Fitting a nanobody to a cyclo-malto-dextrinase C-terminal domain

A sheet that displays nonpolar side chains among charged ones poses a double problem: a binder has to cover the greasy surface while leaving the polar groups with partners or with water. This was the situation on the target, a cyclo-malto-dextrinase C-terminal domain-containing protein from Bacteroidota, possibly represented here by just one domain. Every structure, gain, loss and neutral result below was computed, not measured.

Target sequence: MKHYVLQKGVYVYERYLDNKNILVFMNGTSNDVEINLDRYAESIKNRQSGKDVISGRTVSLDNTLKLSPKEILILE

Starting nanobody: QVQLVESGGGLVQPGGSLRLSCAASGFTISNNLMSWVRQAPGEGFEWVSSILRDGLVLDGDSAKGRFTTSRDDAKNTLYLQMSNLQPEDTGVYYCATVHLRNPRNRYYSWGQGTQVTVSS

Folding the sequences together gives this model.
């Protein structure tokens, strides 16, 4: 649905599926990246958290998000 | 030792079809999130799709209606069936996954990629 280019090599995709907003974050770079979410699209900023589909951990979206090299992080 | 090896790329005419394969070794793909990602020449990466452990497929905009992601657990292989290919689908297609060593130690693997070229 929505696609954001946060910086070179770092992307966010928002998908709406069956009562769920799913966020996909991709760091295509070889570096750790820390993203300040305060300044980005309202739909991302308005979500306070998401559940990592891999670990089941709750990930905060209210300030910053750190992505490891080559990370694909999916939050539901 | 985790390995992901993509294959099935090649040159096709517009409107054509290809099936990409990603053979995984060193882990069981049904226990992991698996993803397809592509990079067009001179462009950034684009998320194509992911398949979750329970088999749910999440498609990016490029995949919707044209590409089908699946896995064969017996062969430990992820597939991307592409149809109605167009020149803008040209790029290197990678499969990728994330592993948990423990709750706080994750590592990410990408394959070497397979080239898809859509041209007359």
């Amino acid at each position: 649905m929505k696609h954001y280019v946060l910086q070179k090599g770092v992307y966010v995709y928002e998908r709406y599926l069956d009562n769920k907003n799913i966020l996909v974050f991709m760091n295509g770079t070889s570096n750790d990246v820390e993203i300040n979410l305060d300044r980005y699209a309202e739909s991302i900023k308005n979500r306070q958290s998401g559940k990592d589909v891999i670990s089941g951990r709750t990930v905060s979206l209210d300030n910053t998000l750190k992505l490891s090299p080559k990370e694909i992080l999916i939050l539901e | 030792q985790v390995q992901l090896v993509e294959s099935g790329g090649g040159l096709v005419q517009p409107g054509g079809s290809l099936r990409l394969s990603c053979a995984a070794s060193g882990f069981t793909i049904s226990n992991n999130l698996m993803s397809w990602v592509r990079q067009a020449p001179g462009e950034g990466f684009e998320w194509v799709s992911s398949i979750l452990r329970d088999g749910l497929v999440l498609d990016g905009d490029s995949a919707k209606g044209r590409f089908t992601t699946s896995r064969d657990d017996a062969k430990n292989t992820l597939y991307l069936q592409m149809s109605n290919l167009q020149p803008e689908d040209t790029g290197v297609y990678y499969c990728a996954t994330v592993h948990l060593r423990n709750p706080r130690n994750r590592y990410y693997s990408w394959g070497q990629g397979t080239q898809v070229t859509v041209s007359s």

Numbering runs sequentially along each chain, not by an antibody scheme. At the start, the binder's framework residues V37, F45, W47 and W110 covered the region around target Y13, V24 and M26, while its CDR loops reached target I22, I54 and I74. Each mutant was made from, and compared with, the best design so far, called the reference.

The mutation H99->Y replaced a CDR3 histidine that had no lasting contact with the target. It was computed to be favorable and entered the reference. The tyrosine made no lasting contact either, although binder W110 gained one with target G28. The contacts did not clearly explain the benefit.

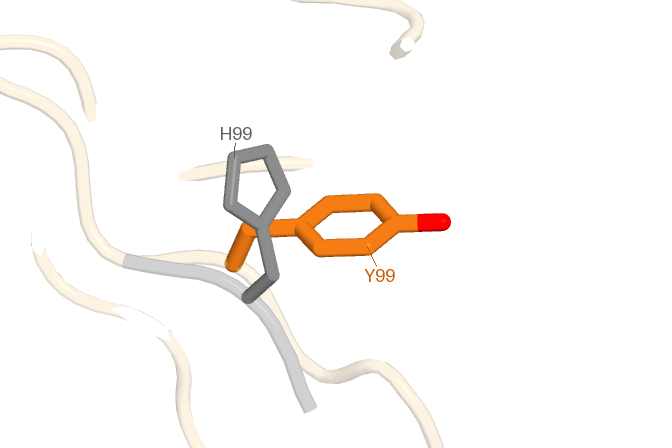
Binder H99->Y, with the old side chain in gray and the new in orange; target residues, blue in close-ups, are too distant to appear here. Each close-up shows one of several predicted models, with close polar atoms joined by dashes; the text counts only contacts that most of the models share.

In CDR2, L58->F changed a leucine that rested against target I74. The result was computed to be unfavorable, so leucine stayed. Phenylalanine lay against target L17 and I22 instead, suggesting that these contacts were a poor trade for I74.

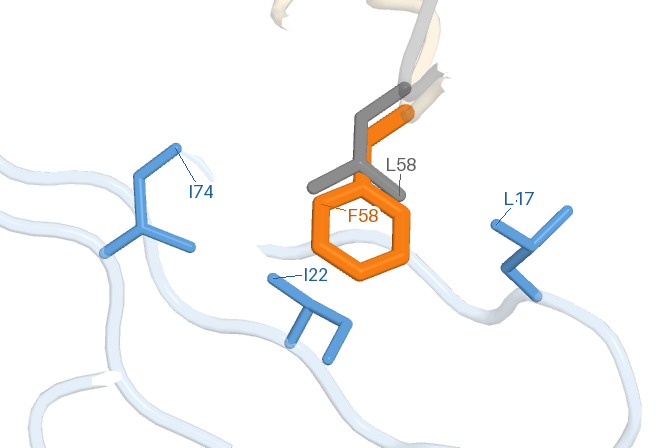
Binder L58->F with target L17, I22 and I74.

Binder R53, also in CDR2, only grazed target I54. R53->Y was predicted to be tolerated, with no real change, and was not kept. The tyrosine met target M1, but the nanobody adopted a different pose, making the side chain's own effect hard to read.

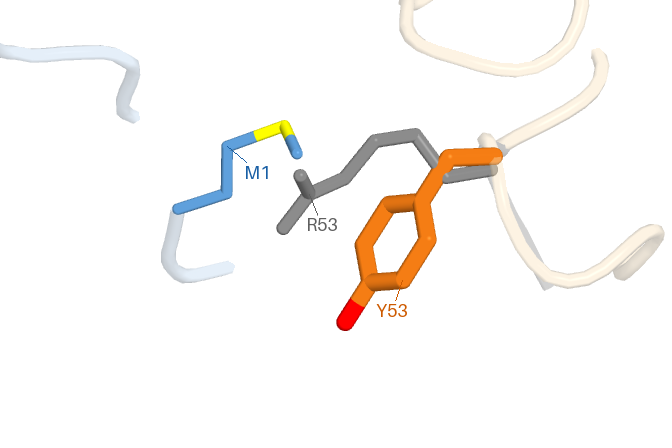
Binder R53->Y with target M1, the old binder laid onto the new pose.

V98->T added polarity to a CDR3 position where valine lightly brushed target I54 and I72. This mutant was predicted to be advantageous and became the reference. Threonine settled against I54, and elsewhere binder L52 reached target V53 while the framework contacts around target Y11 rearranged. Keeping valine's branched shape while offering a hydroxyl may have suited a spot near the target's backbone.

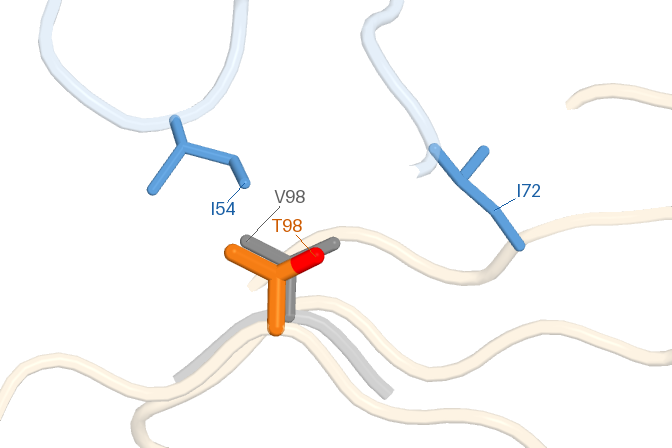
Binder V98->T with target I54 and I72.

D59->N removed the charge from a CDR2 residue that formed a backbone hydrogen bond with target R15. Its effect was computed to be neutral, and aspartate was retained. Asparagine made the same bond, probably because a main-chain interaction depends little on the side chain.

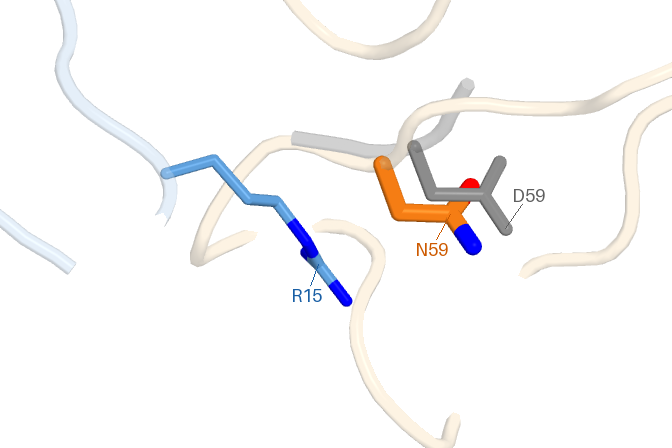
Binder D59->N with target R15.

In CDR1, L33->W enlarged a leucine that sat against target I54 and I74. The mutation was predicted to be severely damaging. Tryptophan kept both neighbors and added target V53 and I72, while binder L52 lost its contact with V53. The large ring plausibly crowded the interface, so touching more residues did not mean fitting better.

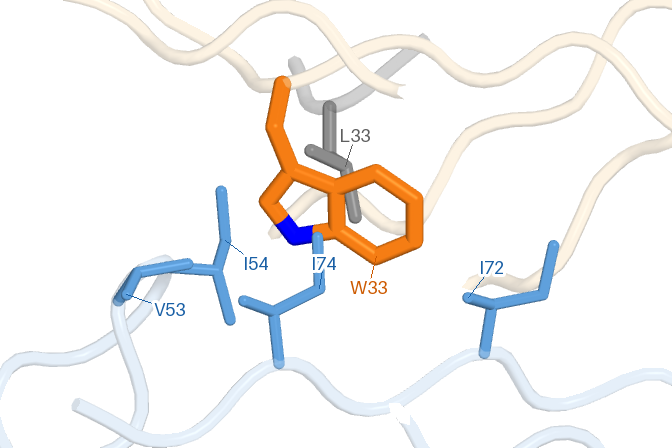
Binder L33->W with target V53, I54, I72 and I74.

S50->Q lengthened a CDR2 serine that made only glancing contact with target I74. It was computed to be strongly unfavorable. No reliable binding arrangement emerged, so there were no new contacts to interpret, though glutamine may simply have lacked room.

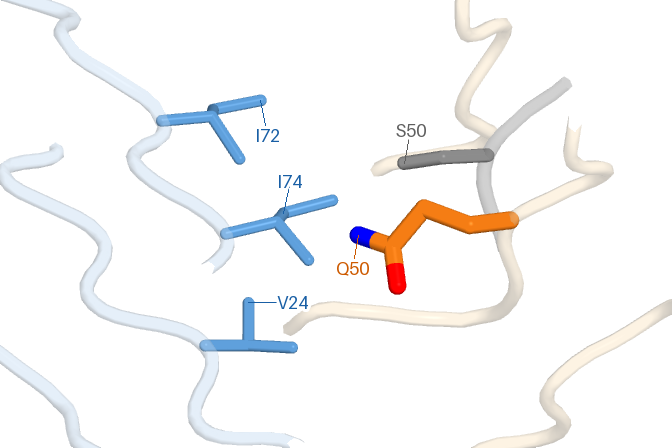
Binder S50->Q with target V24, I72 and I74.

S50->L gave that same position beside target I74 a nonpolar side chain. The prediction was again highly damaging, and the nanobody could not be placed with confidence. Since polar and nonpolar replacements fared alike, size was the likelier obstacle.

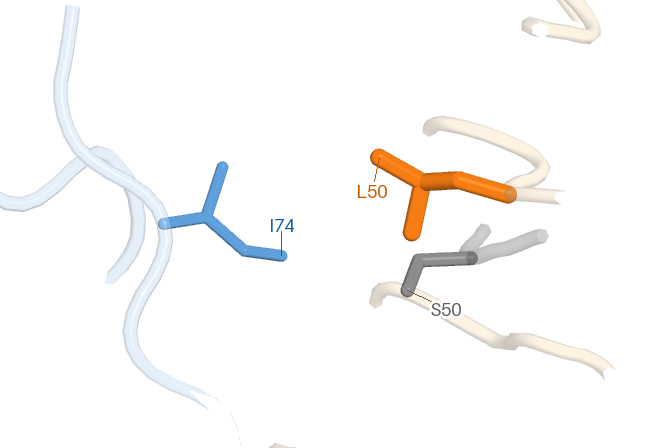
Binder S50->L with target I74.

L33->R put a positive charge where the binder's leucine met target I54 and I74. This was computed to be very unfavorable. The model yielded no dependable pose, perhaps because a long, charged side chain was hard to accommodate between isoleucines.

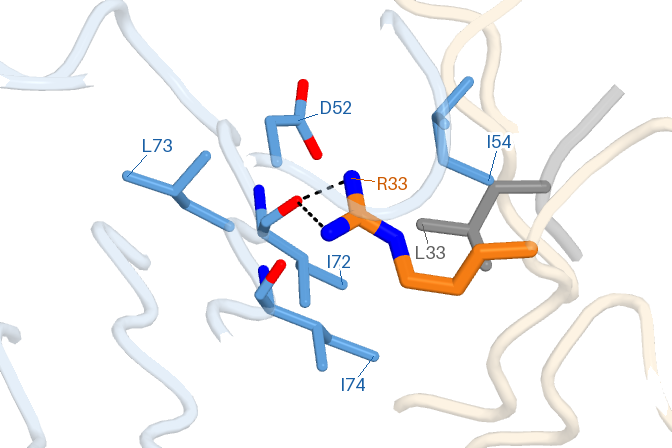
Binder L33->R with target D52, I54, I72, L73 and I74.

Y108->L replaced a CDR3 tyrosine that lay along target S68, K70 and E71 and hydrogen-bonded to E71. It was predicted to be damaging. Leucine still touched E71 but lost the bond and the other neighbors. A purely nonpolar side chain probably matched this polar patch poorly.

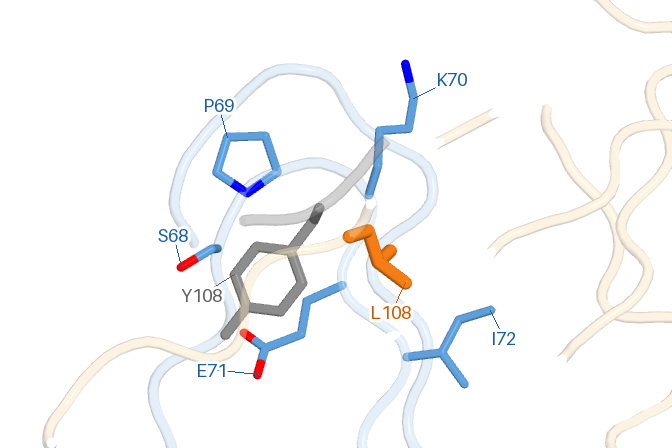
Binder Y108->L with target S68, P69, K70, E71 and I72.

With L33->D, a short acidic residue took the place of the binder leucine adjoining target I54 and I74. A strongly unfavorable effect was computed. Aspartate reached I54 but not I74, and the likely costs were lost nonpolar contact and a carboxylate partly stripped of water.

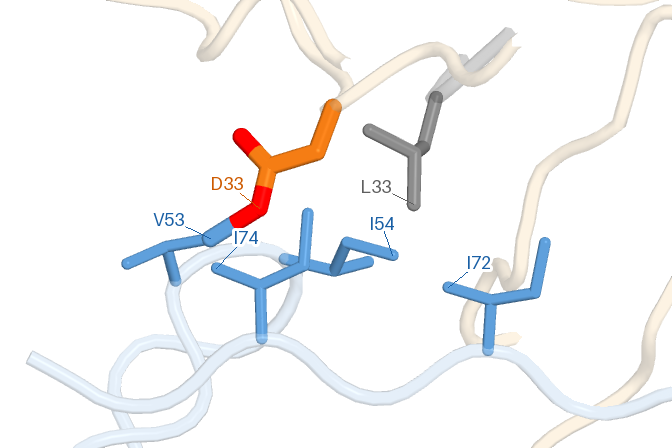
Binder L33->D with target V53, I54, I72 and I74.

R106->S shortened a CDR3 arginine that formed a salt bridge with target D52 and a hydrogen bond with S55, while lying near the target's positive R57. The change was predicted to be tolerated, without gain, and was left out. Serine made no persistent contact. Relief of repulsion may have offset the lost bonds, or those bonds may have been worth little.

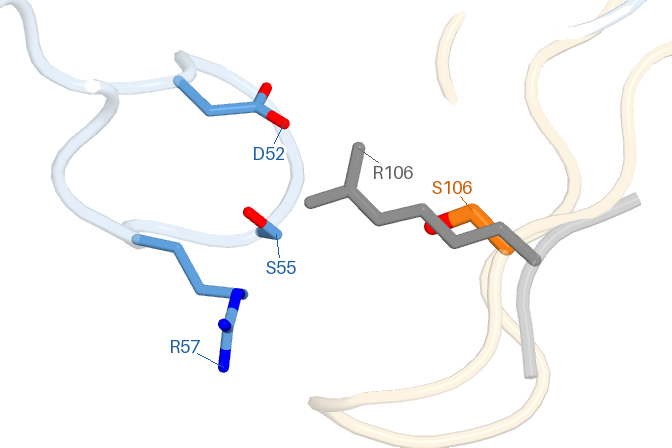
Binder R106->S with target D52, S55 and R57.

S35->F introduced a ring at a CDR1 serine that just reached target I72. The mutant was computed to be unfavorable. Phenylalanine contacted target I72 and I74, but the pose shifted, and binder L52 and L58 lost target V53 and I74, respectively. The added bulk seemed to displace existing contacts.

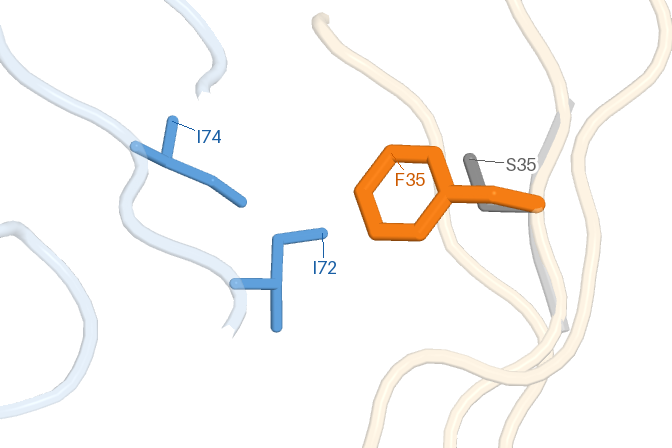
Binder S35->F with target I72 and I74, the old binder laid onto the new pose.

L52->Y exchanged a CDR2 leucine that leaned on target V53. It was predicted to be advantageous and joined the reference. Tyrosine spanned target V53 and I74, while binder F45 and W47 regained backbone hydrogen bonds to target Y11 and Y13. The ring probably covered more of the nonpolar patch from a position with room for it.

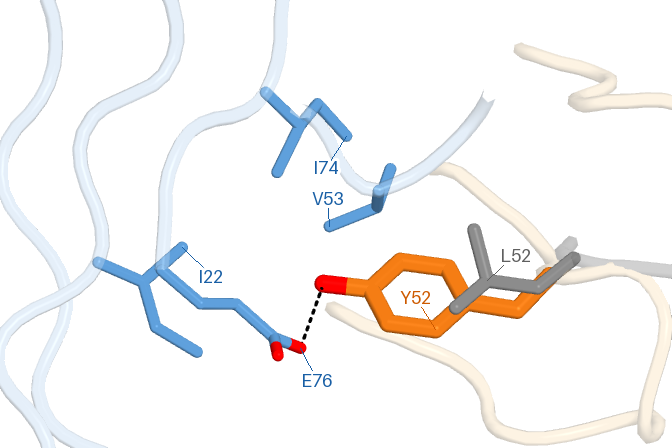
Binder L52->Y with target I22, V53, I74 and E76.

L33->I swapped the binder leucine against target I54 and I74 for its isomer. Even this was predicted to be severely damaging. Isoleucine touched target V53 and I54 but not I74, and binder L58 lost I74 as well. Together with the other replacements here, this suggested a need for leucine's particular shape as well as its nonpolar character.

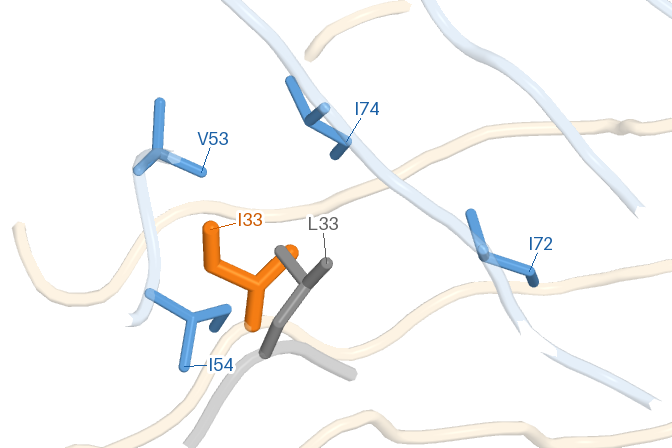
Binder L33->I with target V53, I54, I72 and I74.

Y108->N placed a small amide where the binder's tyrosine contacted target S68, K70 and E71. It was computed to be roughly neutral, and tyrosine remained. Asparagine stayed against K70 and E71 without the hydrogen bond, and binder T98 lost a bond to the backbone of target I72. Given the leucine result, polarity appeared to matter more here than the ring.

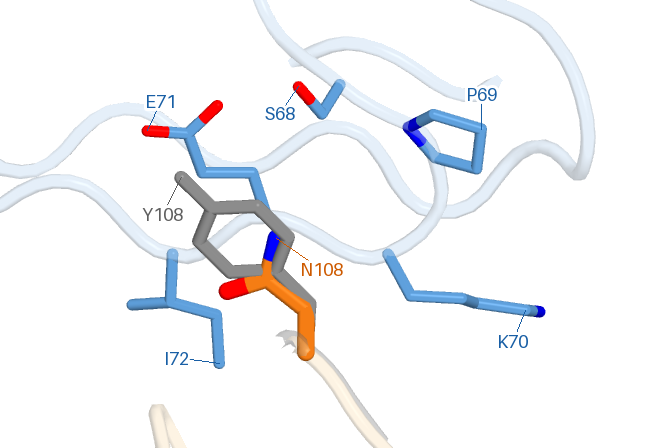
Binder Y108->N with target S68, P69, K70, E71 and I72.

The best design carried H99->Y/V98->T/L52->Y. It was computed to be far more favorable than the start, with moderate confidence in the modelled interface.

Final sequence: QVQLVESGGGLVQPGGSLRLSCAASGFTISNNLMSWVRQAPGEGFEWVSSIYRDGLVLDGDSAKGRFTTSRDDAKNTLYLQMSNLQPEDTGVYYCATTYLRNPRNRYYSWGQGTQVTVSS

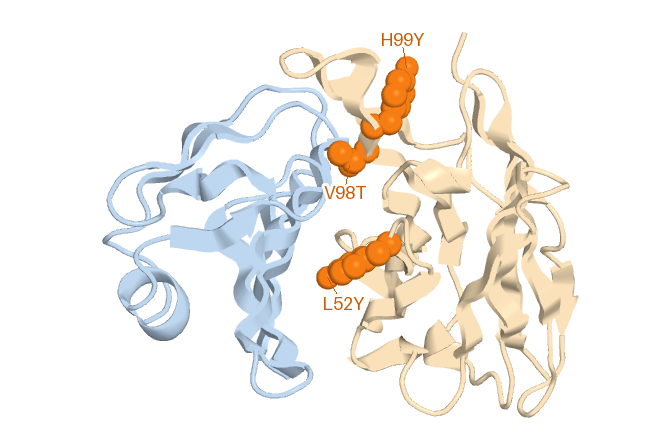
The final complex, with the target in pale blue, the binder in pale orange and the side chains changed by H99->Y/V98->T/L52->Y as orange spheres.

The predictions favored close, uncrowded coverage of target V53, I54 and I74. On the binder, that meant leucine at 33, tyrosine at 52, leucine over phenylalanine at 58, and threonine at 98, which in the final model touched target I54 and hydrogen-bonded to the backbone of I72. Tyrosine was also preferred at binder position 99, for unclear reasons. The binder's F45, W47 and W110 supplied aromatic contacts and hydrogen bonds involving backbone groups, although they were never varied.

Around the polar rim, the predictions were more permissive, accepting asparagine at binder position 59, serine at 106, and tyrosine or asparagine at 108. They argued against leucine at 108, against added bulk at the small serines 35 and 50, and against every tested change to the size, charge or branching of binder L33.